Nanobody design against a PepSY domain-containing protein

The target is a PepSY domain-containing protein from Alteromonadaceae.

Target sequence: MKIILRTLLLIAYIGQGAAIAHQDHNEITSETALGIANKFVQQLTFKDFGYEVGQLNESWKSLTEANFSVIEVLEKSFIVSAANSSTNTVIYFEIAKNGSVLSVNASK

Starting nanobody, numbered sequentially rather than by an antibody scheme: QVQLVESGGGLAKPGGSLRLSCVATGTISDILTMGWYRQAPGKDRELVAEIASLSFKKYADSVKGRFTISRDDAKNAVYLQMSDLKSEDTAVYYCNIIDLLDRDGSFDLEYYWGQGTRVTVSS

Computed backbone of the complex, before any changes:
């Protein structure tokens, strides 16, 4: 009975409407990396997470999606730029292909 | 705890149109990416389209100019407008959601999949 339930769960995983993914380490796309950077800029305006850039000031809250670009795709990560047009400053995210933010730097 | 309900699949003729819908319910933290994958018999599942915010969109080359992805965050819904359908579009289409959990400056991703909705394009 347990073996049958485990087998049915695996079949259900492929075709069911609710599943906890066993592949929570899937590689993200560059578009998902842009989304992560966009959300994380907002987090950085609220506190210092220990990255090089520290806590970002209020002007960074006004960034739009147009301010983000993937500037390089590496074997294990993406380099994403976030450009603050109001201050003419740019920061760079390195985002691993599993979605982790590895670094946020003032230079590439 | 998260359930994805897909609708809109069915039979279409070449050149026809279908609109797929997927609504997420349950315990959702912060939806980052919503998308559609498809799997034809004997083939690997492939990305059809994804949307990771309002403007960060990706399409498979085979569907560019024919399919349009959109999302409605108030309803936790993602849509795929399929136009100019071809026999090659015949597949089971799966809704996918990536939910983003913020853990002290590190993001954890949780992946949810729908049951699939069949699209058949035949004359």
């Amino acid at each position: 009975m347990k073996i049958i339930l485990r087998t049915l769960l695996l079949i259900a995983y492929i075709g069911q409407g609710a599943a906890i993914a066993h592949q929570d380490h899937n590689e993200i796309t560059s578009e998902t990396a842009l989304g992560i950077a966009n959300k994380f800029v907002q987090q950085l305006t609220f506190k210092d997470f220990g990255y090089e850039v520290g806590q970002l000031n209020e002007s960074w809250k006004s960034l739009t999606e147009a301010n983000f670009s993937v500037i390089e795709v590496l074997e294990k990560s993406f380099i994403v730029s976030a450009a603050n047009s109001s201050t003419n400053t740019v920061i760079y995210f390195e985002i691993a292909k599993n979605g982790s933010v590895l670094s946020v730097n003032a230079s590439k | 705890q998260v359930q994805l309900v897909e609708s809109g699949g069915g039979l279409a003729k070449p050149g026809g149109s279908l609109r797929l819908s997927c609504v997420a319910t349950g315990t959702i933290s912060d939806i980052l990416t919503m998308g559609w994958y498809r799997q034809a018999p004997g083939k690997d599942r492939e990305l059809v389209a994804e949307i990771a915010s309002l403007s960060f969109k990706k399409y498979a080359d085979s569907v560019k100019g024919r399919f349009t992805i959109s999302r409605d965050d108030a309803k936790n819904a993602v849509y795929l407008q399929m136009s100019d359908l071809k026999s090659e579009d015949t597949a089971v289409y799966y809704c996918n959601i990536i939910d983003l959990l913020d853990r002290d400056g590190s993001f954890d991703l949780e992946y949810y999949w729908g049951q699939g909705t069949r699209v058949t394009v035949s004359s």

Nothing here was measured at the bench; every structure and every effect on binding is a model's prediction.

The first candidate carries L109E and is expected to be a much weaker binder than the starting design. The original leucine, in CDR3, only grazes target I28, N98 and G99, yet with glutamate the model cannot place the nanobody reliably. A negative charge may be costly beside this partly nonpolar patch. The starting design remains the current lead.

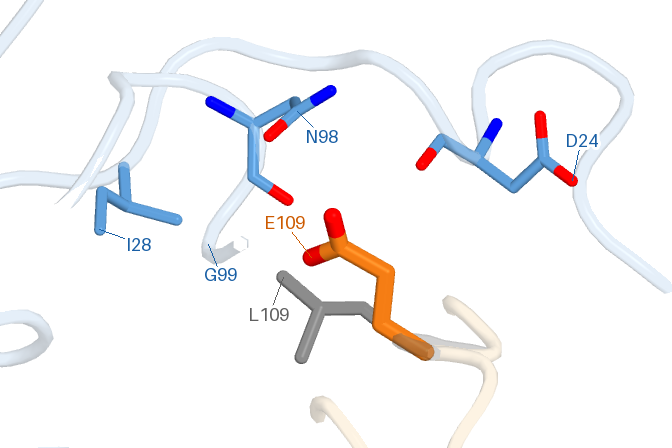
L109E, overlaid on the earlier pose near target I28, N98 and G99, with the old side chain in gray, the new one in orange and target residues in blue. In every panel, a dashed line is a polar contact in that particular model; a bond that most other predictions lack is treated as absent in the text.

F56S+K58S+L109N ranks far lower than the current lead. In CDR2, F56 had rested against target E31, L34, G35 and E65, and K58 against target T29 and E31. With small polar residues at all three positions, no dependable complex emerges. Lost packing surface is a plausible cause, though the changes cannot be judged separately.

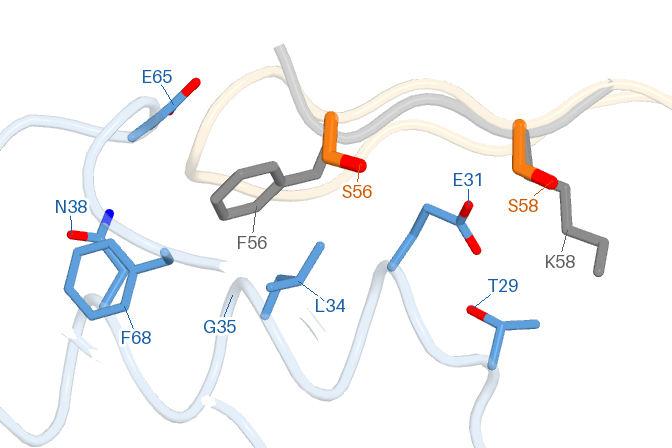
F56S and K58S, overlaid on the earlier pose beside target T29, E31, L34 and E65.

With L54V, the nanobody is expected to be a weaker binder. Both leucine and valine at this CDR2 position merely brush target E65. The pose shifts, but the contacts do not explain the decline.

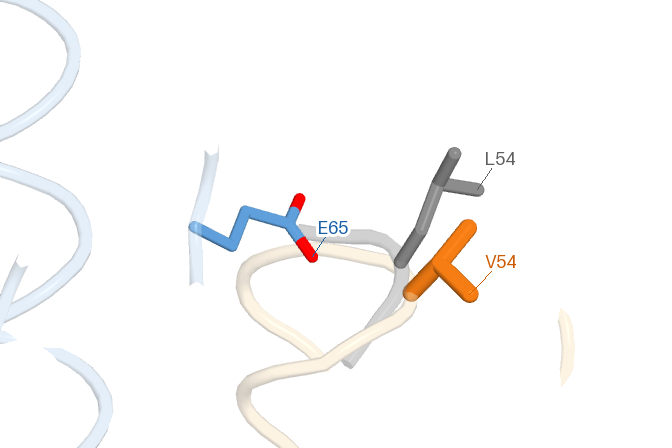
L54V next to target E65.

The next candidate, L109Y, ranks higher. Where leucine made only glancing contact, tyrosine packs against target I36 and G99 and hydrogen bonds to the G99 backbone. Its ring and hydroxyl seem to suit a nonpolar surface with an exposed backbone group. As the nanobody resettles, its S53 gains a hydrogen bond to the backbone of target G35 and its L54 meets target E65. Binder D30 and L32 stop packing against target K39, as does binder Y111 against target N26. This becomes the current lead.

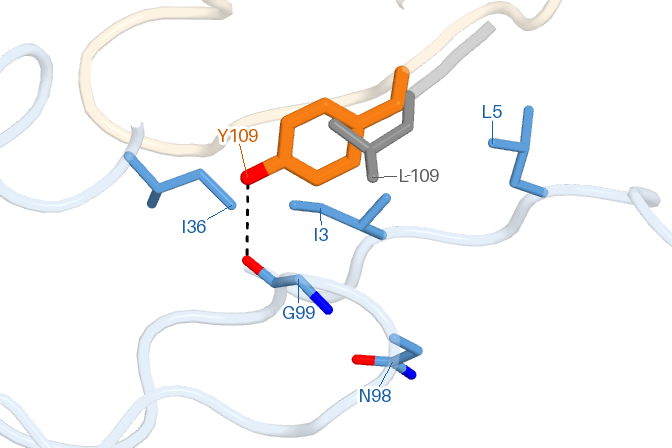
L109Y with target I36, N98 and G99, the earlier binder overlaid on the new pose.

F56Y+L100Y+Y109L ranks about level with the current lead. Returning to leucine gives up the hydrogen bond to target G99. Binder Y56 keeps most of the phenylalanine's packing and adds a hydrogen bond to the backbone of target E65, while Y100 in CDR3 lies against target K39 as leucine did. The new tyrosines may together offset the loss at 109. None of these changes is kept.

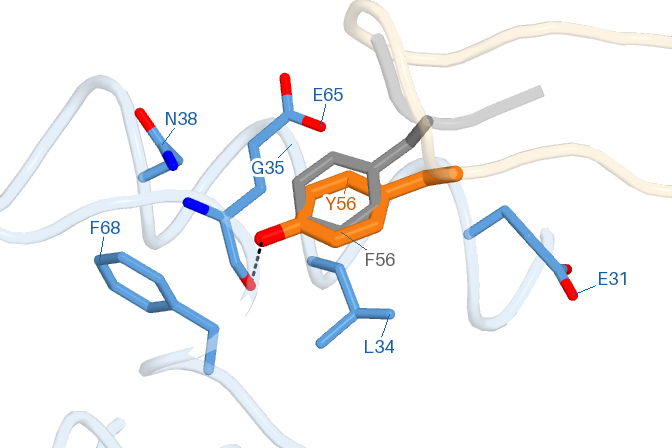
F56Y among target E31, L34, G35, E65 and F68.

A candidate with F56L+K58N is expected to be a much weaker binder. Leucine at 56 still meets target E31, L34 and E65 but no longer reaches G35 or F68. Asparagine at 58 loses target T29, and binder E50 loses its hydrogen bond to target T32. The two smaller side chains appear to loosen the fit of CDR2.

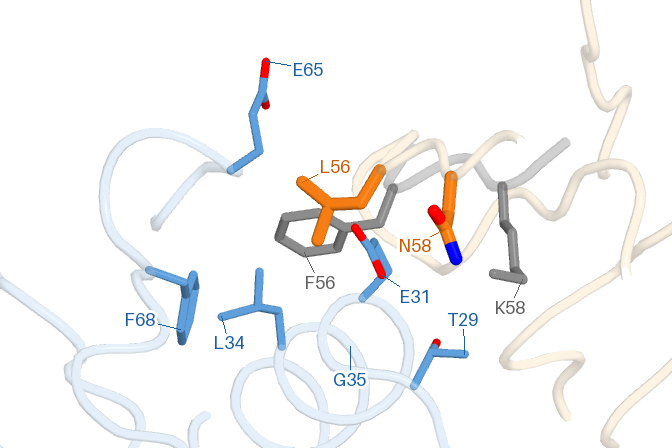
F56L and K58N with target T29, E31, L34, E65 and F68.

D102T+G105M+Y109H, all in CDR3, ranks far lower. Threonine gives up the hydrogen bond from binder D102 to target Q43. Histidine still touches target G99 but loses both the hydrogen bond there and the packing against target I36. The salt bridge from binder D104 to target K47 also goes, along with the contact between binder F107 and target I36. Methionine gains contact with target F49, apparently too little to compensate.

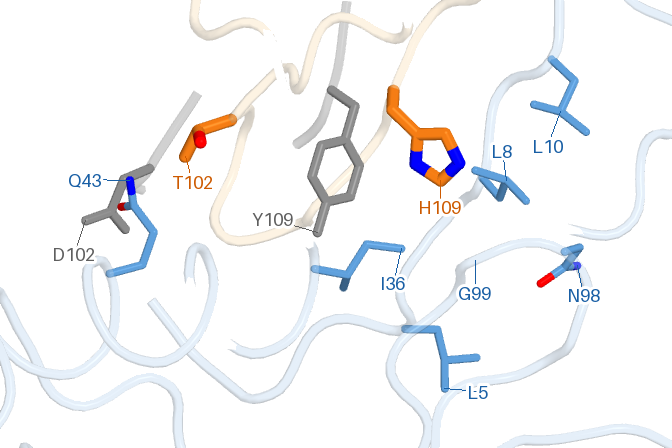
Y109H and D102T with target I36, Q43, N98 and G99.

For L32Q+F107V, the expectation is a far weaker binder. L32 in CDR1 had covered target T32, G35 and I36, and F107 in CDR3 had covered target I36, K39, F40 and Q43 along the same helix. With one made polar and the other smaller, the model finds no convincing arrangement. This suggests that the helix face needs nonpolar cover from one or both.

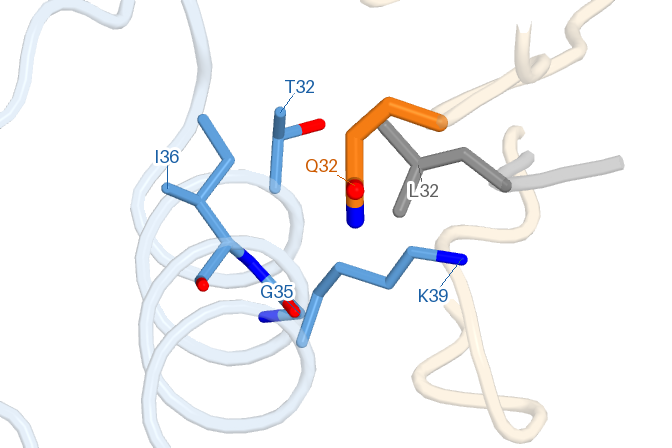
L32Q beside target T32, G35, I36 and K39.

K58N+D104S ranks lower than the current lead. Asparagine at 58 again keeps target E31 and loses T29. Serine at 104 cannot form the aspartate's salt bridge with target K47 and only skims target F49. Hydrogen bonds from binder E50 to target T32 and from binder D102 to target Q43 also disappear, so the cost may be spread over both loops.

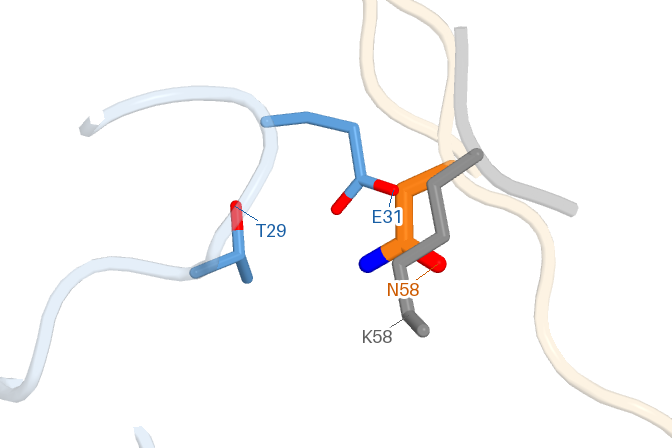
K58N with target T29 and E31.

With S106T+Y109H, the nanobody is expected to be a much weaker binder. Neither serine nor threonine at 106, in CDR3, keeps in touch with the target. Histidine at 109 hydrogen bonds to the backbone of target N98 but gives up the tyrosine's contacts with target I36 and G99. Binder D102 and D104 also lose their polar links to target Q43 and K47. Both candidates containing Y109H fare badly, which suggests that the shorter ring anchors the loop less well, though neither isolates it.

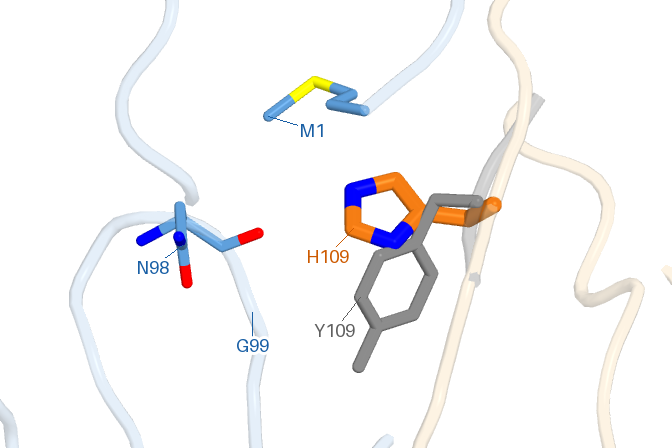
Y109H near target M1, N98 and G99, the earlier binder overlaid on the new pose.

The candidate S53D+K58Y+R103K is expected to be a stronger binder. In CDR2, serine at 53 had offered a hydrogen bond to the backbone of target G35. Aspartate instead packs against target G35 and K39, hydrogen bonds to N38 and forms a salt bridge with K39. Tyrosine at 58 keeps target E31 but not T29, position 103 has no lasting contact before or after, and binder F56 slips off target G35. The richer contacts at 53 are a plausible source of the gain, although that change is not tested alone. All three pass into the current lead.

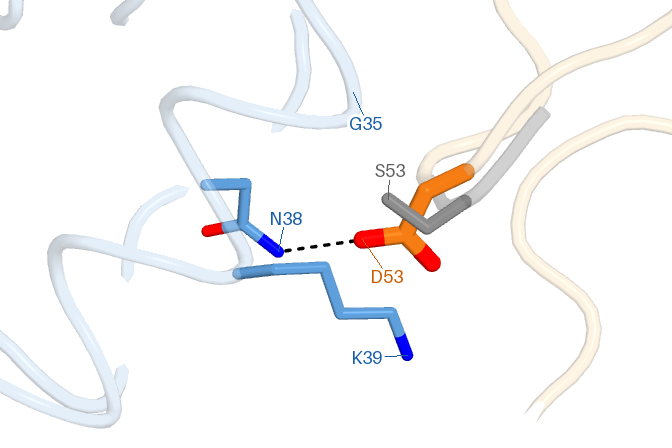
S53D with target G35, N38 and K39.

L32M ranks lower than the current lead. Methionine at this CDR1 position keeps the leucine's contacts with target G35 and I36 but trades target T32 for K39 as the pose moves. Both side chains are nonpolar, so shape is the likelier issue. The compact, branched leucine may sit more snugly on this stretch of helix than a longer, more flexible chain.

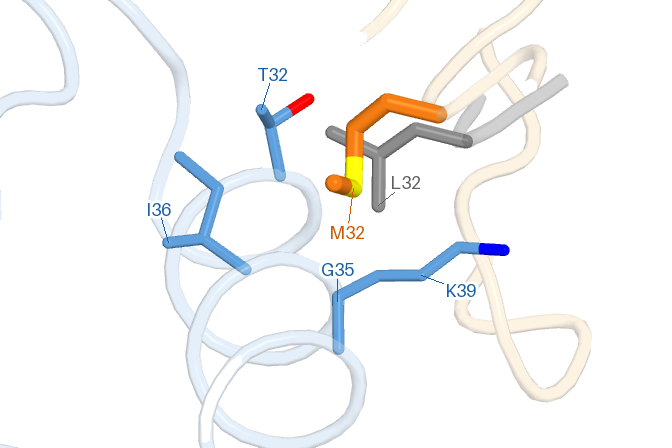
L32M beside target T32, G35, I36 and K39.

From D53W, a much weaker binder is expected. Tryptophan gives up the salt bridge with target K39 and the hydrogen bond to target N38, and lies against target N38, T64, E65 and F68. Its neighbour, binder L54, stops packing against the first three of those residues. The large ring seems to take over a surface that leucine already covered. New hydrogen bonds from binder L54 and S55 to target E65 apparently do not make up the difference.

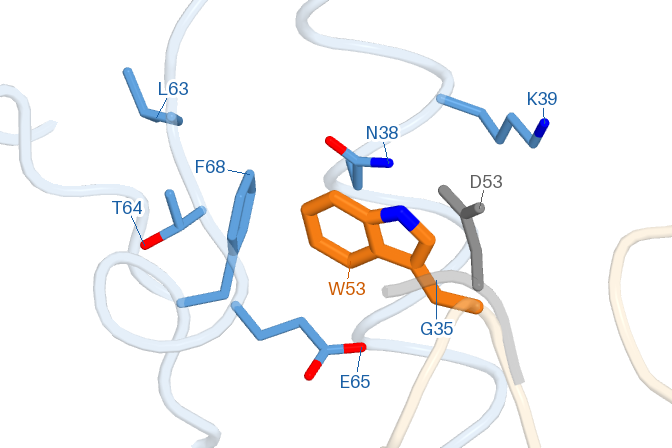
D53W among target N38, K39, T64, E65 and F68.

The next candidate, L32F+F107M+Y109R, ranks far lower. All three original binder residues touched target I36, with L32 extending to target T32 and G35, F107 to target K39, F40 and Q43, and Y109 to target G99. After the changes, the model cannot settle on a complex. Reshaping two nonpolar side chains and adding a charge probably disrupts this cluster, but the share of each change is unknown.

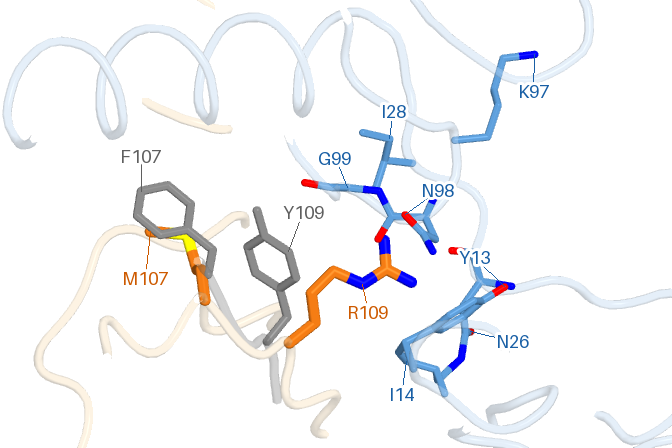
F107M and Y109R, overlaid on the earlier pose near target N26, I28, N98 and G99.

D53H+S55G ranks higher than the current lead. Histidine keeps the packing against target G35 and K39 and the hydrogen bond to target N38, and now packs against N38 too. The salt bridge with target K39 is gone, so a negative charge at 53 does not appear essential; fit and hydrogen bonding may matter more. Serine at 55 had no lasting contact, and glycine only grazes target E65, though its flexibility could ease the CDR2 turn. Binder Y111 also regains target N26. Either change could account for the gain, and both join the current lead.

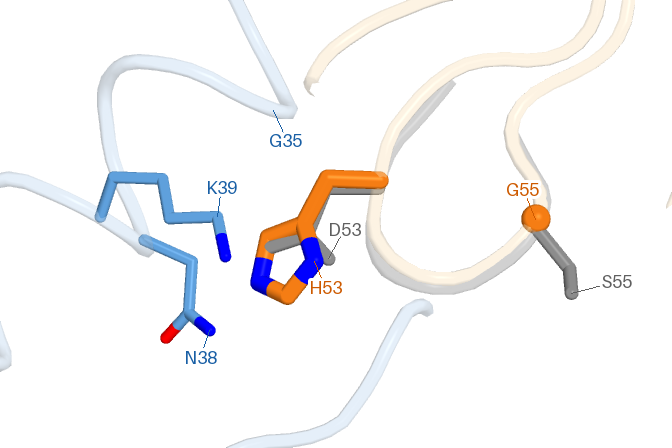
D53H and S55G with target G35, N38 and K39.

A candidate with F56R+K57M+F107L is expected to be a far weaker binder. Binder F56 had rested against target E31, L34, E65 and F68, and binder F107 against target I36, K39, F40 and Q43, while K57 in CDR2 only skimmed target E31. No reliable placement remains. Arginine might seem a match for the two target glutamates, but any such attraction fails to rescue a design that has lost both aromatic rings.

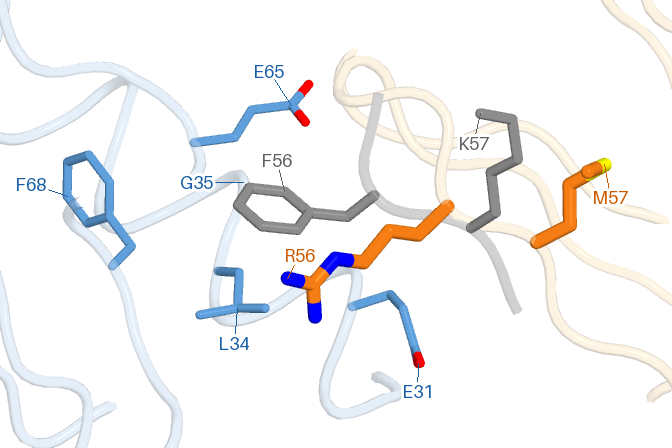
F56R and K57M with target E31, L34, E65 and F68.

G55Q+F56L+F107V ranks far lower. Glutamine replaces a glycine that scarcely met target E65, and smaller aliphatic side chains replace the rings that covered target L34 and F68 on one side and target I36 and F40 on the other. The model produces no trustworthy complex. As with the earlier candidates containing F56L or F107V, nonpolar character alone seems insufficient, although lost flexibility at 55 may contribute.

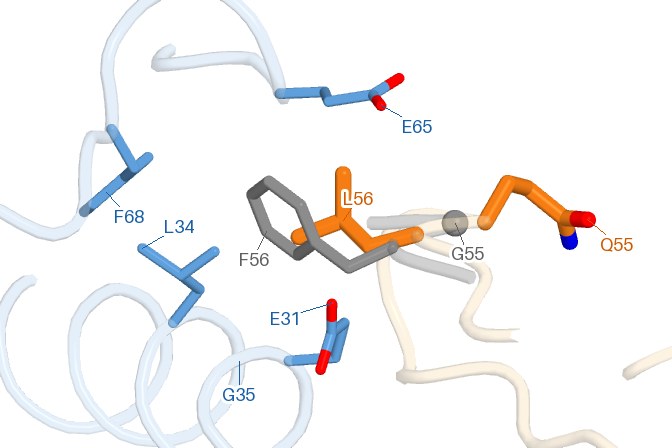
F56L and G55Q, overlaid on the earlier pose beside target E31, L34, E65 and F68.

For E50Y+L100P, the prediction is a much weaker binder. E50 in CDR2 had hydrogen bonded to target T29 and T32, despite sitting near the like charge of target E31, and L100 in CDR3 had lain against target K39. With both replaced, the nanobody has no well-defined position. Tyrosine may be too bulky to reproduce the glutamate's hydrogen bonds, and proline may distort CDR3; either could outweigh any relief of charge repulsion.

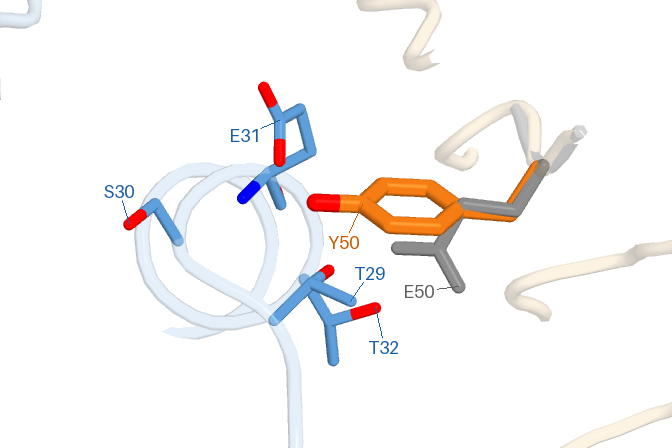
E50Y, overlaid on the earlier pose near target T29, E31 and T32.

The candidate F56V+Y109W ranks far lower than the current lead. Valine removes the ring that spanned target E31, L34, E65 and F68. Tryptophan is larger than the tyrosine that met target I36 and hydrogen bonded to the G99 backbone, and it has no hydroxyl. The model finds no convincing fit. Since other candidates with a smaller residue at 56 also fare badly, this says little about tryptophan on its own.

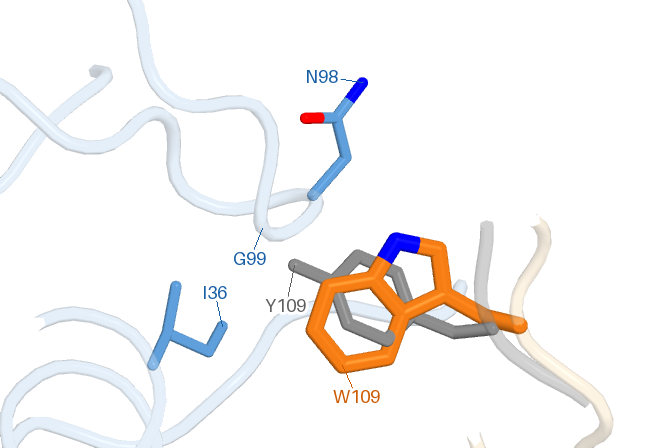
Y109W, overlaid on the earlier pose with target I36, N98 and G99.

The best design overall is the lead that emerges from D53H+S55G. Relative to the starting nanobody it carries S53H+S55G+K58Y+R103K+L109Y. It ranks far higher than the start, and the model is confident in its predicted interface.

Final sequence: QVQLVESGGGLAKPGGSLRLSCVATGTISDILTMGWYRQAPGKDRELVAEIAHLGFKYYADSVKGRFTISRDDAKNAVYLQMSDLKSEDTAVYYCNIIDLLDKDGSFDYEYYWGQGTRVTVSS

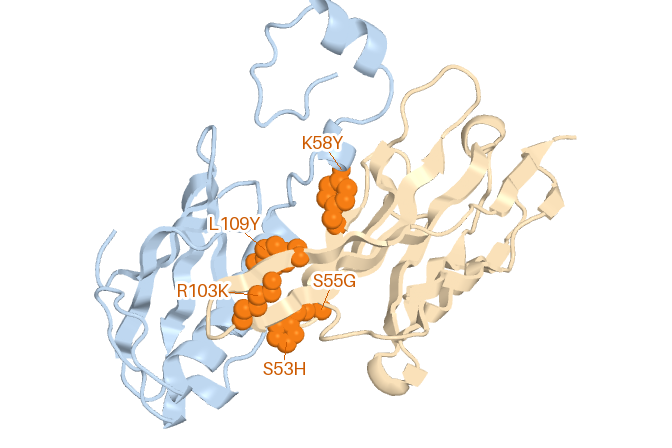
The final complex, with the target in pale blue, the nanobody in pale orange and the side chains that differ from the start as orange spheres.

The predictions favor a binder that covers the target helix from E31 to Q43 with well-fitted nonpolar side chains. Binder L32, F107 and Y109 converge on target I36. Leucine is preferred to methionine at 32, and tyrosine to leucine at 109, where it also hydrogen bonds to the backbone of target G99. Every candidate replacing F107 ranks far lower, though each carries other changes. In CDR2, the model favors leucine over valine at 54 and an aromatic ring at 56, against target E31, L34, E65 and F68. Position 53 appears to want a moderately sized polar side chain that hydrogen bonds to target N38 while packing against G35 and K39.

Around this core, the favored design keeps polar links from binder T33 to target T32, binder E50 to target T29 and T32, and binder D102 to target Q43. Salt bridges join binder D30, D104 and the framework residue R45 to target K39, K47 and D24, respectively. Binder G55, Y58 and K103 are compatible with this arrangement, but their separate value is untested. The predictions argue against tryptophan at 53 and glutamate at 109 and, less directly because the changes come in combinations, against histidine or arginine at 109 and giving up the rings at 56 and 107.